Changing an antibody Fv against a head decoration protein

The target was a head decoration protein from Negativicutes, possibly a single domain of it, and the binder was an antibody Fv.

Target sequence: MAELITTTTGVHYDDLIGGTNVSVVTANVAVSGATLARGALLTVTDGTAAASAKGAAANAILAASVVAEDTVATVYVKGQFNRESVIVAEGDDINSHEAELRNVGIYLTSLKG

Starting design: VH: EVQLQQSGAELVKPGASVKLSCTASGFSIRDLAIHWVKQRPEKGLEWIGRIFLGKGSIKYDPKFQDKATITADTSSNTAYLQLSSLTSEDTAVYYCAGQRFAYIDYWGQGTTLTVSS VL: DIQMTQSPASLSASVGETVTITCRASGNISNQLAWYQQKQGKSPQLLVYNANYLYDGVPSRFSGSGSGTQYSLKINSLQPEDFGSYYCQHLFSTPLTFGGGTKLEIK

A model of the two together, with the target as the first chain:
Amino acid sequence: MAELITTTTGVHYDDLIGGTNVSVVTANVAVSGATLARGALLTVTDGTAAASAKGAAANAILAASVVAEDTVATVYVKGQFNRESVIVAEGDDINSHEAELRNVGIYLTSLKG
Amino acid sequence: EVQLQQSGAELVKPGASVKLSCTASGFSIRDLAIHWVKQRPEKGLEWIGRIFLGKGSIKYDPKFQDKATITADTSSNTAYLQLSSLTSEDTAVYYCAGQRFAYIDYWGQGTTLTVSS
Amino acid sequence: DIQMTQSPASLSASVGETVTITCRASGNISNQLAWYQQKQGKSPQLLVYNANYLYDGVPSRFSGSGSGTQYSLKINSLQPEDFGSYYCQHLFSTPLTFGGGTKLEIK
């Protein structure tokens, strides 16, 4: 029954993008030793992305999944993103980051039913 | 909440193959890196490999590259570990574990595989 | 490939004591290190990630430290539920190897 399923970055059932009223802007940043799914909340410091620890300041969202061997990550630095689809550290609350994300041009929306 | 449910215990003969399953609920397996981990009786943990469909990546520890095959099926939200040419050295508990952030925090309950003639 | 050397292999201690478990990586892993607890007959449970961040719900008597190739897990004021096995794992590059484990037993 099971088959290897290969998917391309950004091509799956995608609930992350929350709208087009704000243009999506991406950047390429350094990453090392990370395995993270698309939609992960990130802290980019001095051009290097890391997953945002619980309660840490955040300023980007991972645009394409990465694995430990990757040295570059594509991240969203501006746009509209559904809060339900952003992945945060266990025990963290995406809504507590809303004001700081807005300050960098990242706007949280909600999934439409 | 993400939960990983593994298939039941297996008793198999040397030389056979077995396919162990790990079904995710609460989250799509496409957005989880699924790791497989072996633990022999009274031994430590050994990383076998990982499949991450969202990246299109499958990696193995070289020690398991000729023993193990990791696959996944998004329609059933299930990852699989196939072990071939079984010997007594393959007798172990096998865990699947899930990762979607900077850590591996979702662990299945383990599947006991016994290889006995 | 990066190998993890974990010590000690076993450790006896009394409730209330403070213990430290160490892991050495054969190469720099840039704090990409996790610590797990495994109780007899149970699945491993994450305690610490990225060397020094506590996973949600883990008691504050656990702490991780280290950098580069040297890392430690400290357990202050041991409680009865802390006895079991502990493993480190690096997450820096595949293969994502575990340390050999530490069995923490009641003295």

Numbering runs sequentially along each chain, not by an antibody scheme. Binder residues are marked VH or VL, and the rest belong to the target. Every structure, gain, loss and unchanged result here was computed, not measured.

The starting Fv sat mostly on target loops. In CDR-H3, VH Phe101 lay among Leu36, Ala40, Ala51, Ser52, Ile87, Val88 and Ala89, while VH Gln99, Arg100 and Tyr103 hydrogen-bonded to the target's backbone. CDR-H2 covered Thr35 to Ala37, Ser65 and Val67. VL Asp56 formed a salt bridge with Lys54, and VL Thr94 hydrogen-bonded to Glu69. Each candidate was compared with the parent sequence, meaning the best design up to that point.

1. The first candidate combined VH I58V/F101T with VL T94V. VH Ile58 had touched Leu4, VH Phe101 had filled its largely hydrophobic pocket, and VL Thr94 had bonded to Glu69. The predicted effect was strongly negative, and no reliable pose emerged. Losing the ring and the threonine hydroxyl could both have mattered, but their effects were not separated.

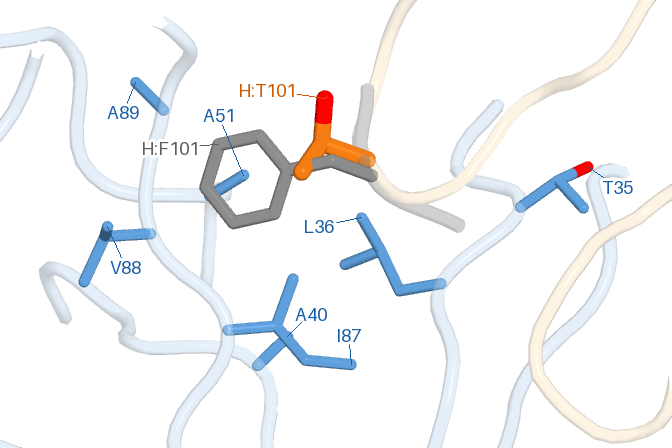
VH F101T near target Leu36, Ala40, Ala51 and Ile87, with the old side chain gray, the new one orange and target residues blue. These views use one predicted model apiece and draw its polar contacts as dashes; the text goes by what most predictions agree on, which may be fewer bonds.

2. VH G56D/Q99G/R100K changed a glycine with no stable contact, a glutamine bonded to the Thr35 backbone, and an arginine that touched Ile87 and shared a backbone hydrogen bond with Ala37. This was a poorer predicted binder. VH Lys100 still reached Ile87, and VH Tyr106 gained a bond to Glu90, but the Thr35 and Ala37 bonds disappeared. Loosening that stretch of target was a plausible cause.

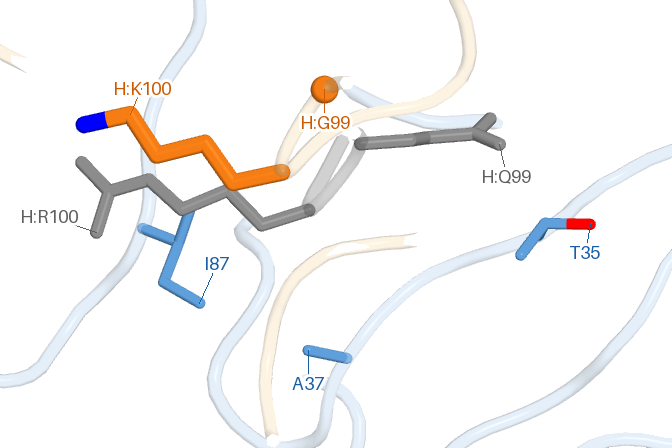
VH R100K and Q99G beside target Thr35, Ala37 and Ile87.

3. VL Q32N shortened a CDR-L1 side chain that rested on Gly33. The predicted effect was positive, and this became the parent sequence. The asparagine stayed on Gly33, while VH Arg100 lost its backbone bond to Ala37. The contacts offered no clear explanation, though a shorter amide may fit this loop more easily.

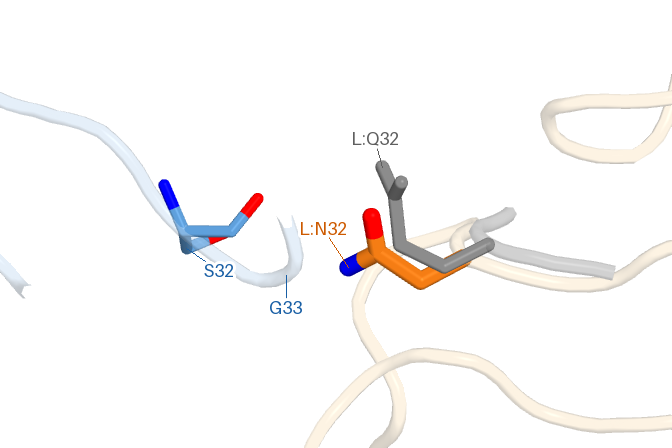
VL Q32N next to target Ser32 and Gly33.

4. In VH K55I/S57L/Q99H, the lysine had lain against Ser65 and Val67 and paired with Asp70, the serine had grazed Val67, and the glutamine had bonded to Thr35. The candidate was a much poorer predicted binder and could not be placed with confidence. Added bulk in CDR-H2 or a disturbed Thr35 bond might have been responsible.

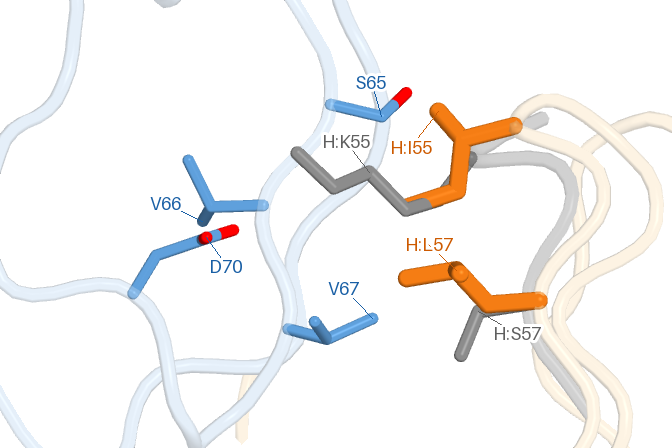
VH K55I and S57L, overlaid on the parent's pose, near target Ser65, Val67 and Asp70.

5. VH K55L changed only the lysine that touched Ser65 and Val67 and formed the Asp70 salt bridge. Its predicted effect was strongly negative. Leucine contacted Ser65, Val66 and Val67 but could not pair with Asp70. A bulky, branched hydrophobe probably suited this partly polar spot badly, whatever the salt bridge itself was worth.

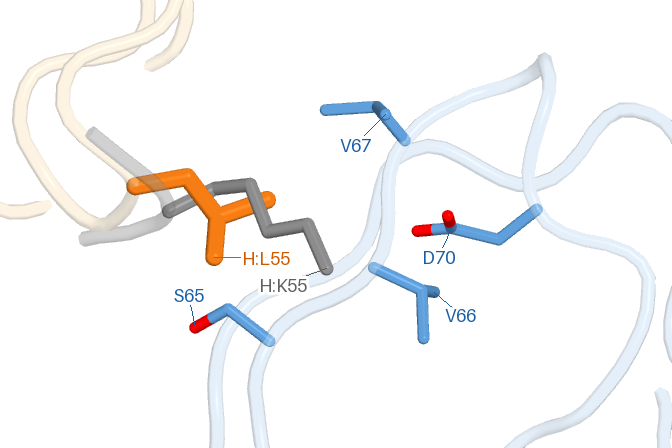
VH K55L alongside target Ser65, Val66, Val67 and Asp70.

6. VH F52I replaced the CDR-H2 ring spanning Thr35, Leu36, Ala37, Ser65 and Val67. A far poorer predicted binder resulted, with no dependable pose. Hydrophobicity alone was apparently insufficient: a broad, flat ring can probably bridge these two loops in a way isoleucine cannot.

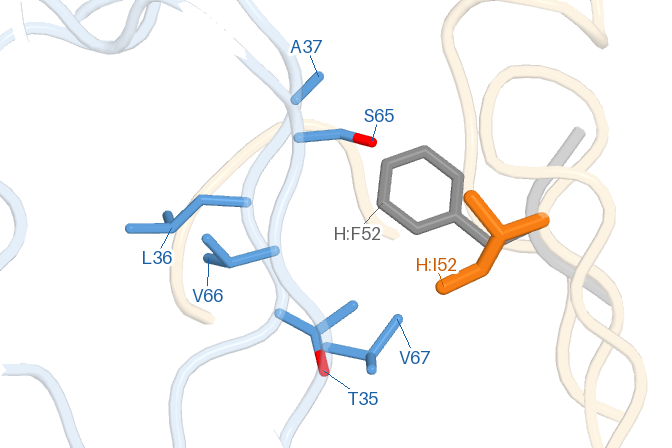
VH F52I with target Thr35 to Ala37 and Ser65 to Val67.

7. VL Y55V altered a CDR-L2 tyrosine that leaned on Glu90. The predicted effect was negative. Valine made no lasting contact, and neighbouring VL Asp56 also left Glu90, although VH Arg100 gained a bond to the Val88 backbone. Valine was likely too short to support this edge of the interface.

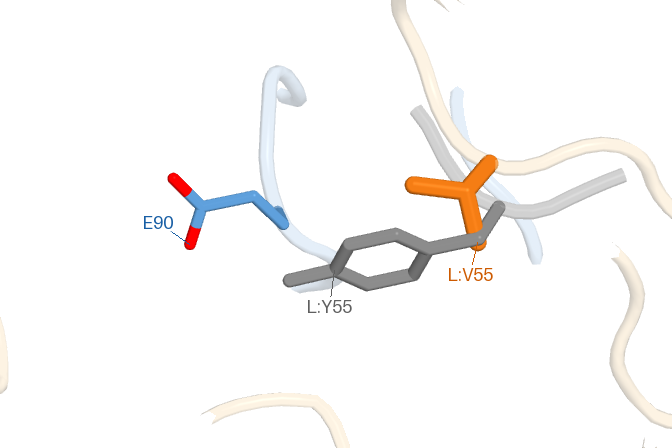
VL Y55V near target Glu90.

8. VL L91Y enlarged a CDR-L3 residue that only brushed Gly33 and Ala68. The candidate came out a poorer predicted binder. Tyrosine made the same faint contacts, so these did not account for the loss.

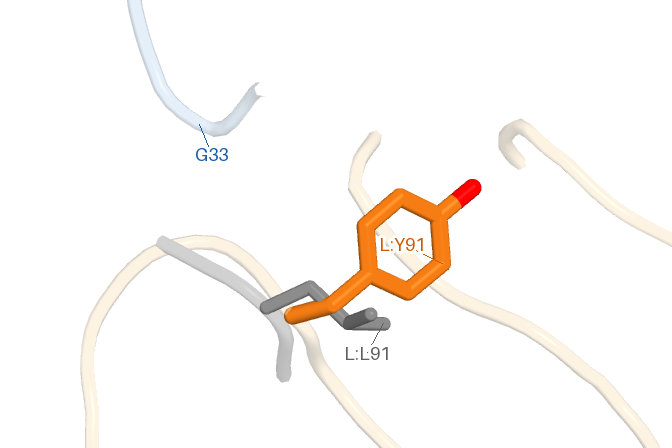
VL L91Y beside target Gly33.

9. VH R100K, now on its own, changed the arginine lying against Ile87. This was a better predicted binder and became the parent sequence. Lysine kept the contact and the positive charge, and VH Phe27 now reached Ile87 too. The slimmer side chain may have allowed a closer fit, which suggests that candidate 2 suffered from its other changes.

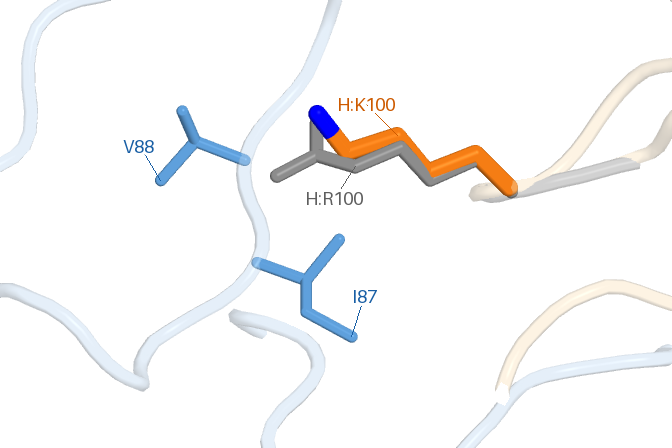
VH R100K near target Ile87 and Val88.

10. VH F101Q put an amide in place of the ring nestled between Leu36, Ala40, Ala51 and the Ile87 to Ala89 loop. The predicted effect was sharply negative. Glutamine bonded to the Ser52 backbone and still touched Val88 and Ala89, but let go of Leu36, Ala40, Ala51 and Ile87. The polar bond apparently could not repay the lost hydrophobic packing.

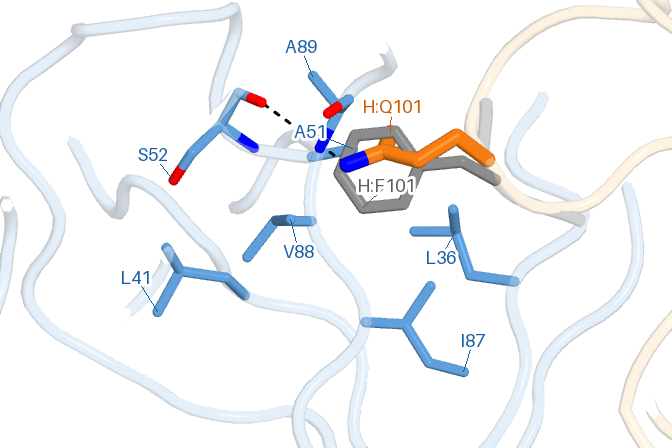
VH F101Q among target Leu36, Ala51, Ser52 and Ile87 to Ala89.

11. VH F101Y/Y106R came with VL Y55W. VH Phe101 had occupied the pocket, VH Tyr106 had hydrogen-bonded to Glu90 in this parent, and VL Tyr55 had rested on Glu90. The result was a much poorer predicted binder. VH Tyr101 kept most of the packing and bonded to the backbones of Leu41 and Ser52. VL Trp55 stayed on Glu90, but VH Arg106 found no stable partner. Burying a hydroxyl or losing the Glu90 bond may have been costly, though no single change could be blamed.

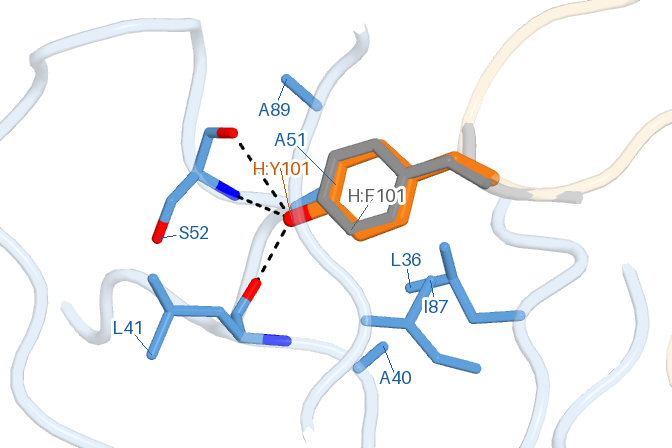
VH F101Y among target Leu36, Ala40, Leu41, Ala51 and Ser52.

12. VH R30I/G54A/K55A changed an arginine that by now had no stable contact, a glycine grazing Ser65, and the lysine paired with Asp70. The predicted effect was positive, and all three changes entered the parent sequence. VH Ile30 settled against His12, VH Asp31 reached Ala37, and the two alanines touched the target only lightly. Credit could not be divided, but the Asp70 salt bridge was dispensable in this combination. A small residue at VH 55 may have avoided the trouble leucine met there.

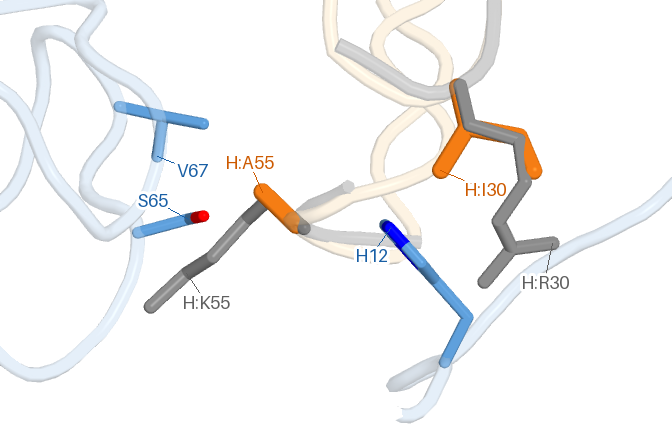
VH K55A and R30I, with the old binder overlaid on the new pose, near target His12, Ser65 and Val67.

13. VH D31E/L53V was paired with VL Y55F. The old residues had, respectively, touched Ala37, brushed Gly10 and leaned on Glu90. Conservative as the changes were, their predicted effect was strongly negative. With no trustworthy pose, there were no new contacts to explain why.

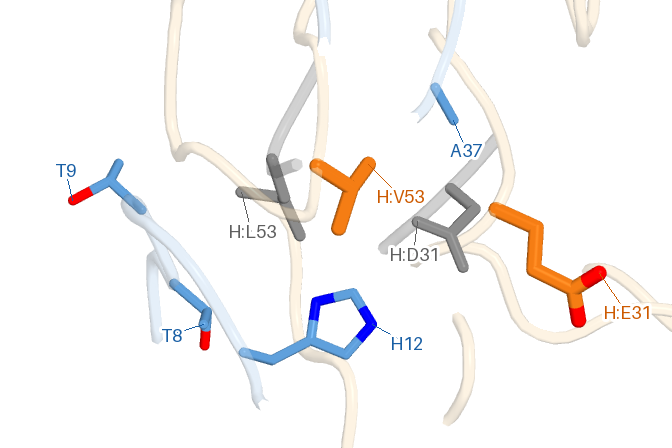
VH D31E and L53V, overlaid on the parent's pose, near target Thr8, Thr9, His12 and Ala37.

14. VH F52G/L53K and VL Y49G changed the ring over Thr35 to Ala37 and Ser65, a leucine near Gly10, and a framework tyrosine skimming Ala53 and Lys54. This candidate was a far poorer predicted binder and lacked a convincing pose. Removal of VH Phe52 was a likely contributor, given the result with isoleucine there.

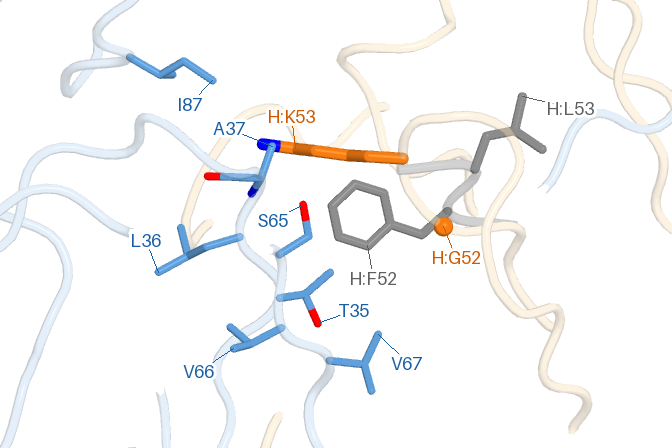
VH F52G and L53K, overlaid on the parent's pose, near target Thr35 to Ala37 and Ser65 to Val67.

15. VH Q99G alone removed the side chain that lay against Thr35 and bonded to its backbone. The predicted effect was negative. Glycine made no sustained contact and may also have made CDR-H3 more flexible. This change probably contributed to the result of candidate 2.

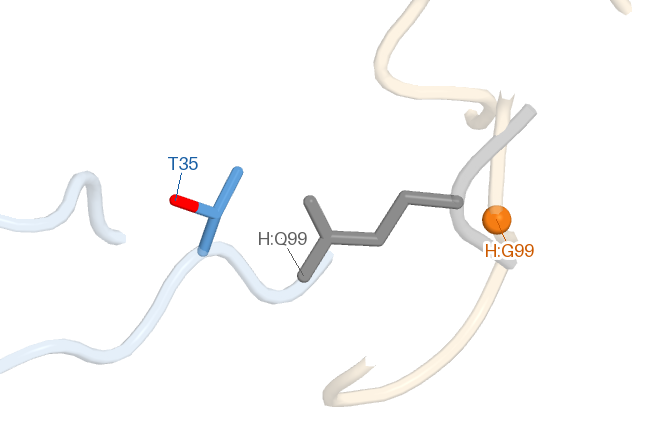
VH Q99G beside target Thr35.

16. In VH I51L/A54K with VL L91Y, the isoleucine had no regular target contact, the alanine had grazed Gly10 and Ser65, and the leucine had grazed Gly33 and Ala68. The combination was a much poorer predicted binder. The new residues made little or no contact, and VH Ile30, Asp31 and Lys100 lost their partners, suggesting a shift in the fit. VL L91Y had already been unfavorable alone.

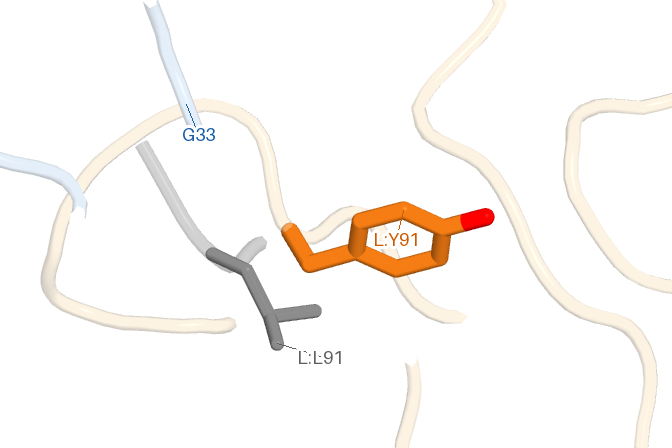
VL L91Y near target Gly33.

17. VL S30G/Y49H/S93D changed three residues in light contact: VL Ser30 with Ser32, VL Tyr49 with Ala53 and Lys54, and VL Ser93 with Ala68 and Glu69. The predicted effect was negative. The glycine and histidine lost touch with the target, while the aspartate sat close to Glu69. Repulsion between the two acids may have played a part.

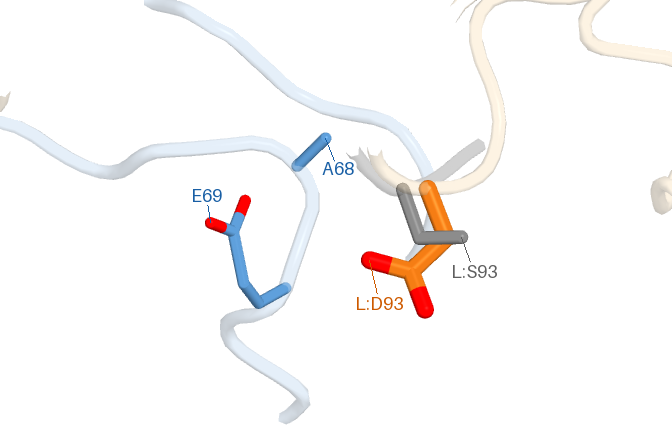
VL S93D next to target Ala68 and Glu69.

18. VH D105N neutralized a CDR-H3 aspartate lying close to the similarly charged Glu90. The predicted effect was neutral, so the parent sequence was kept. Asparagine only skimmed Glu90, and VH Phe27 regained contact with Ile87. The repulsion had perhaps been too weak to matter.

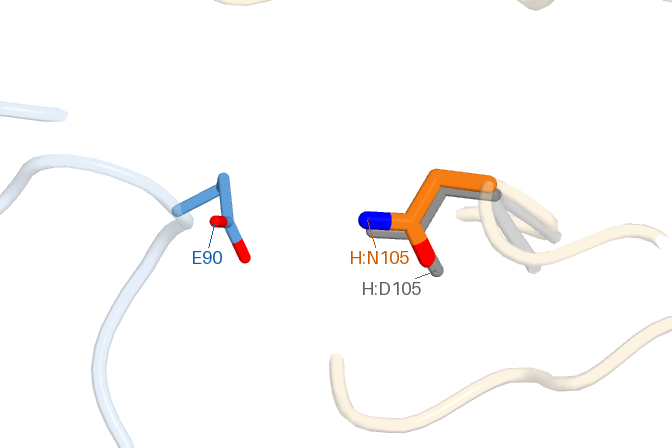
VH D105N near target Glu90.

The best design was candidate 12, carrying VH R30I/G54A/K55A/R100K and VL Q32N. It was a far better predicted binder than the start, with a confidently modelled interface in which VL Asn32 also hydrogen-bonded to Ser32.

Final design: VH: EVQLQQSGAELVKPGASVKLSCTASGFSIIDLAIHWVKQRPEKGLEWIGRIFLAAGSIKYDPKFQDKATITADTSSNTAYLQLSSLTSEDTAVYYCAGQKFAYIDYWGQGTTLTVSS VL: DIQMTQSPASLSASVGETVTITCRASGNISNNLAWYQQKQGKSPQLLVYNANYLYDGVPSRFSGSGSGTQYSLKINSLQPEDFGSYYCQHLFSTPLTFGGGTKLEIK

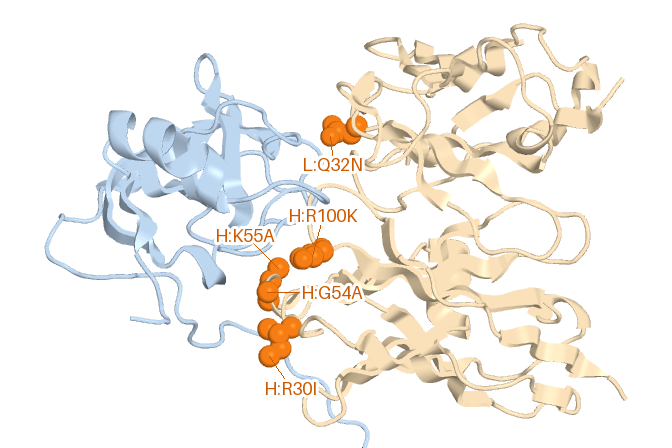
The whole final complex, with the target pale blue, the binder pale orange and side chains that differ from the start shown as orange spheres.

The predictions favor two aromatic anchors: VH Phe101 in the pocket lined by Leu36, Ala40, Ala51 and Ile87 to Ala89, and VH Phe52 across Thr35 to Ala37 and Ser65. Around them, they favor glutamine at VH 99 for the Thr35 backbone, lysine over arginine at VH 100 against Ile87, asparagine over glutamine at VL 32, and tyrosine at VL 55 against Glu90. Isoleucine at VH 30 and alanines at VH 54 and 55 were favored as a set. The final model also kept polar links from VH Tyr103 and Tyr106 to Glu90, VL Asp56 to Lys54 and VL Thr94 to Glu69, none tested alone.

The predictions argue against shrinking either anchor, making the pocket residue polar, or placing a bulky hydrophobe at VH 55 or tyrosine at VL 91. Less certainly, they discourage an acid beside Glu69. At this site, they reward well-fitted rings and compact neighbours more than extra hydrogen bonds.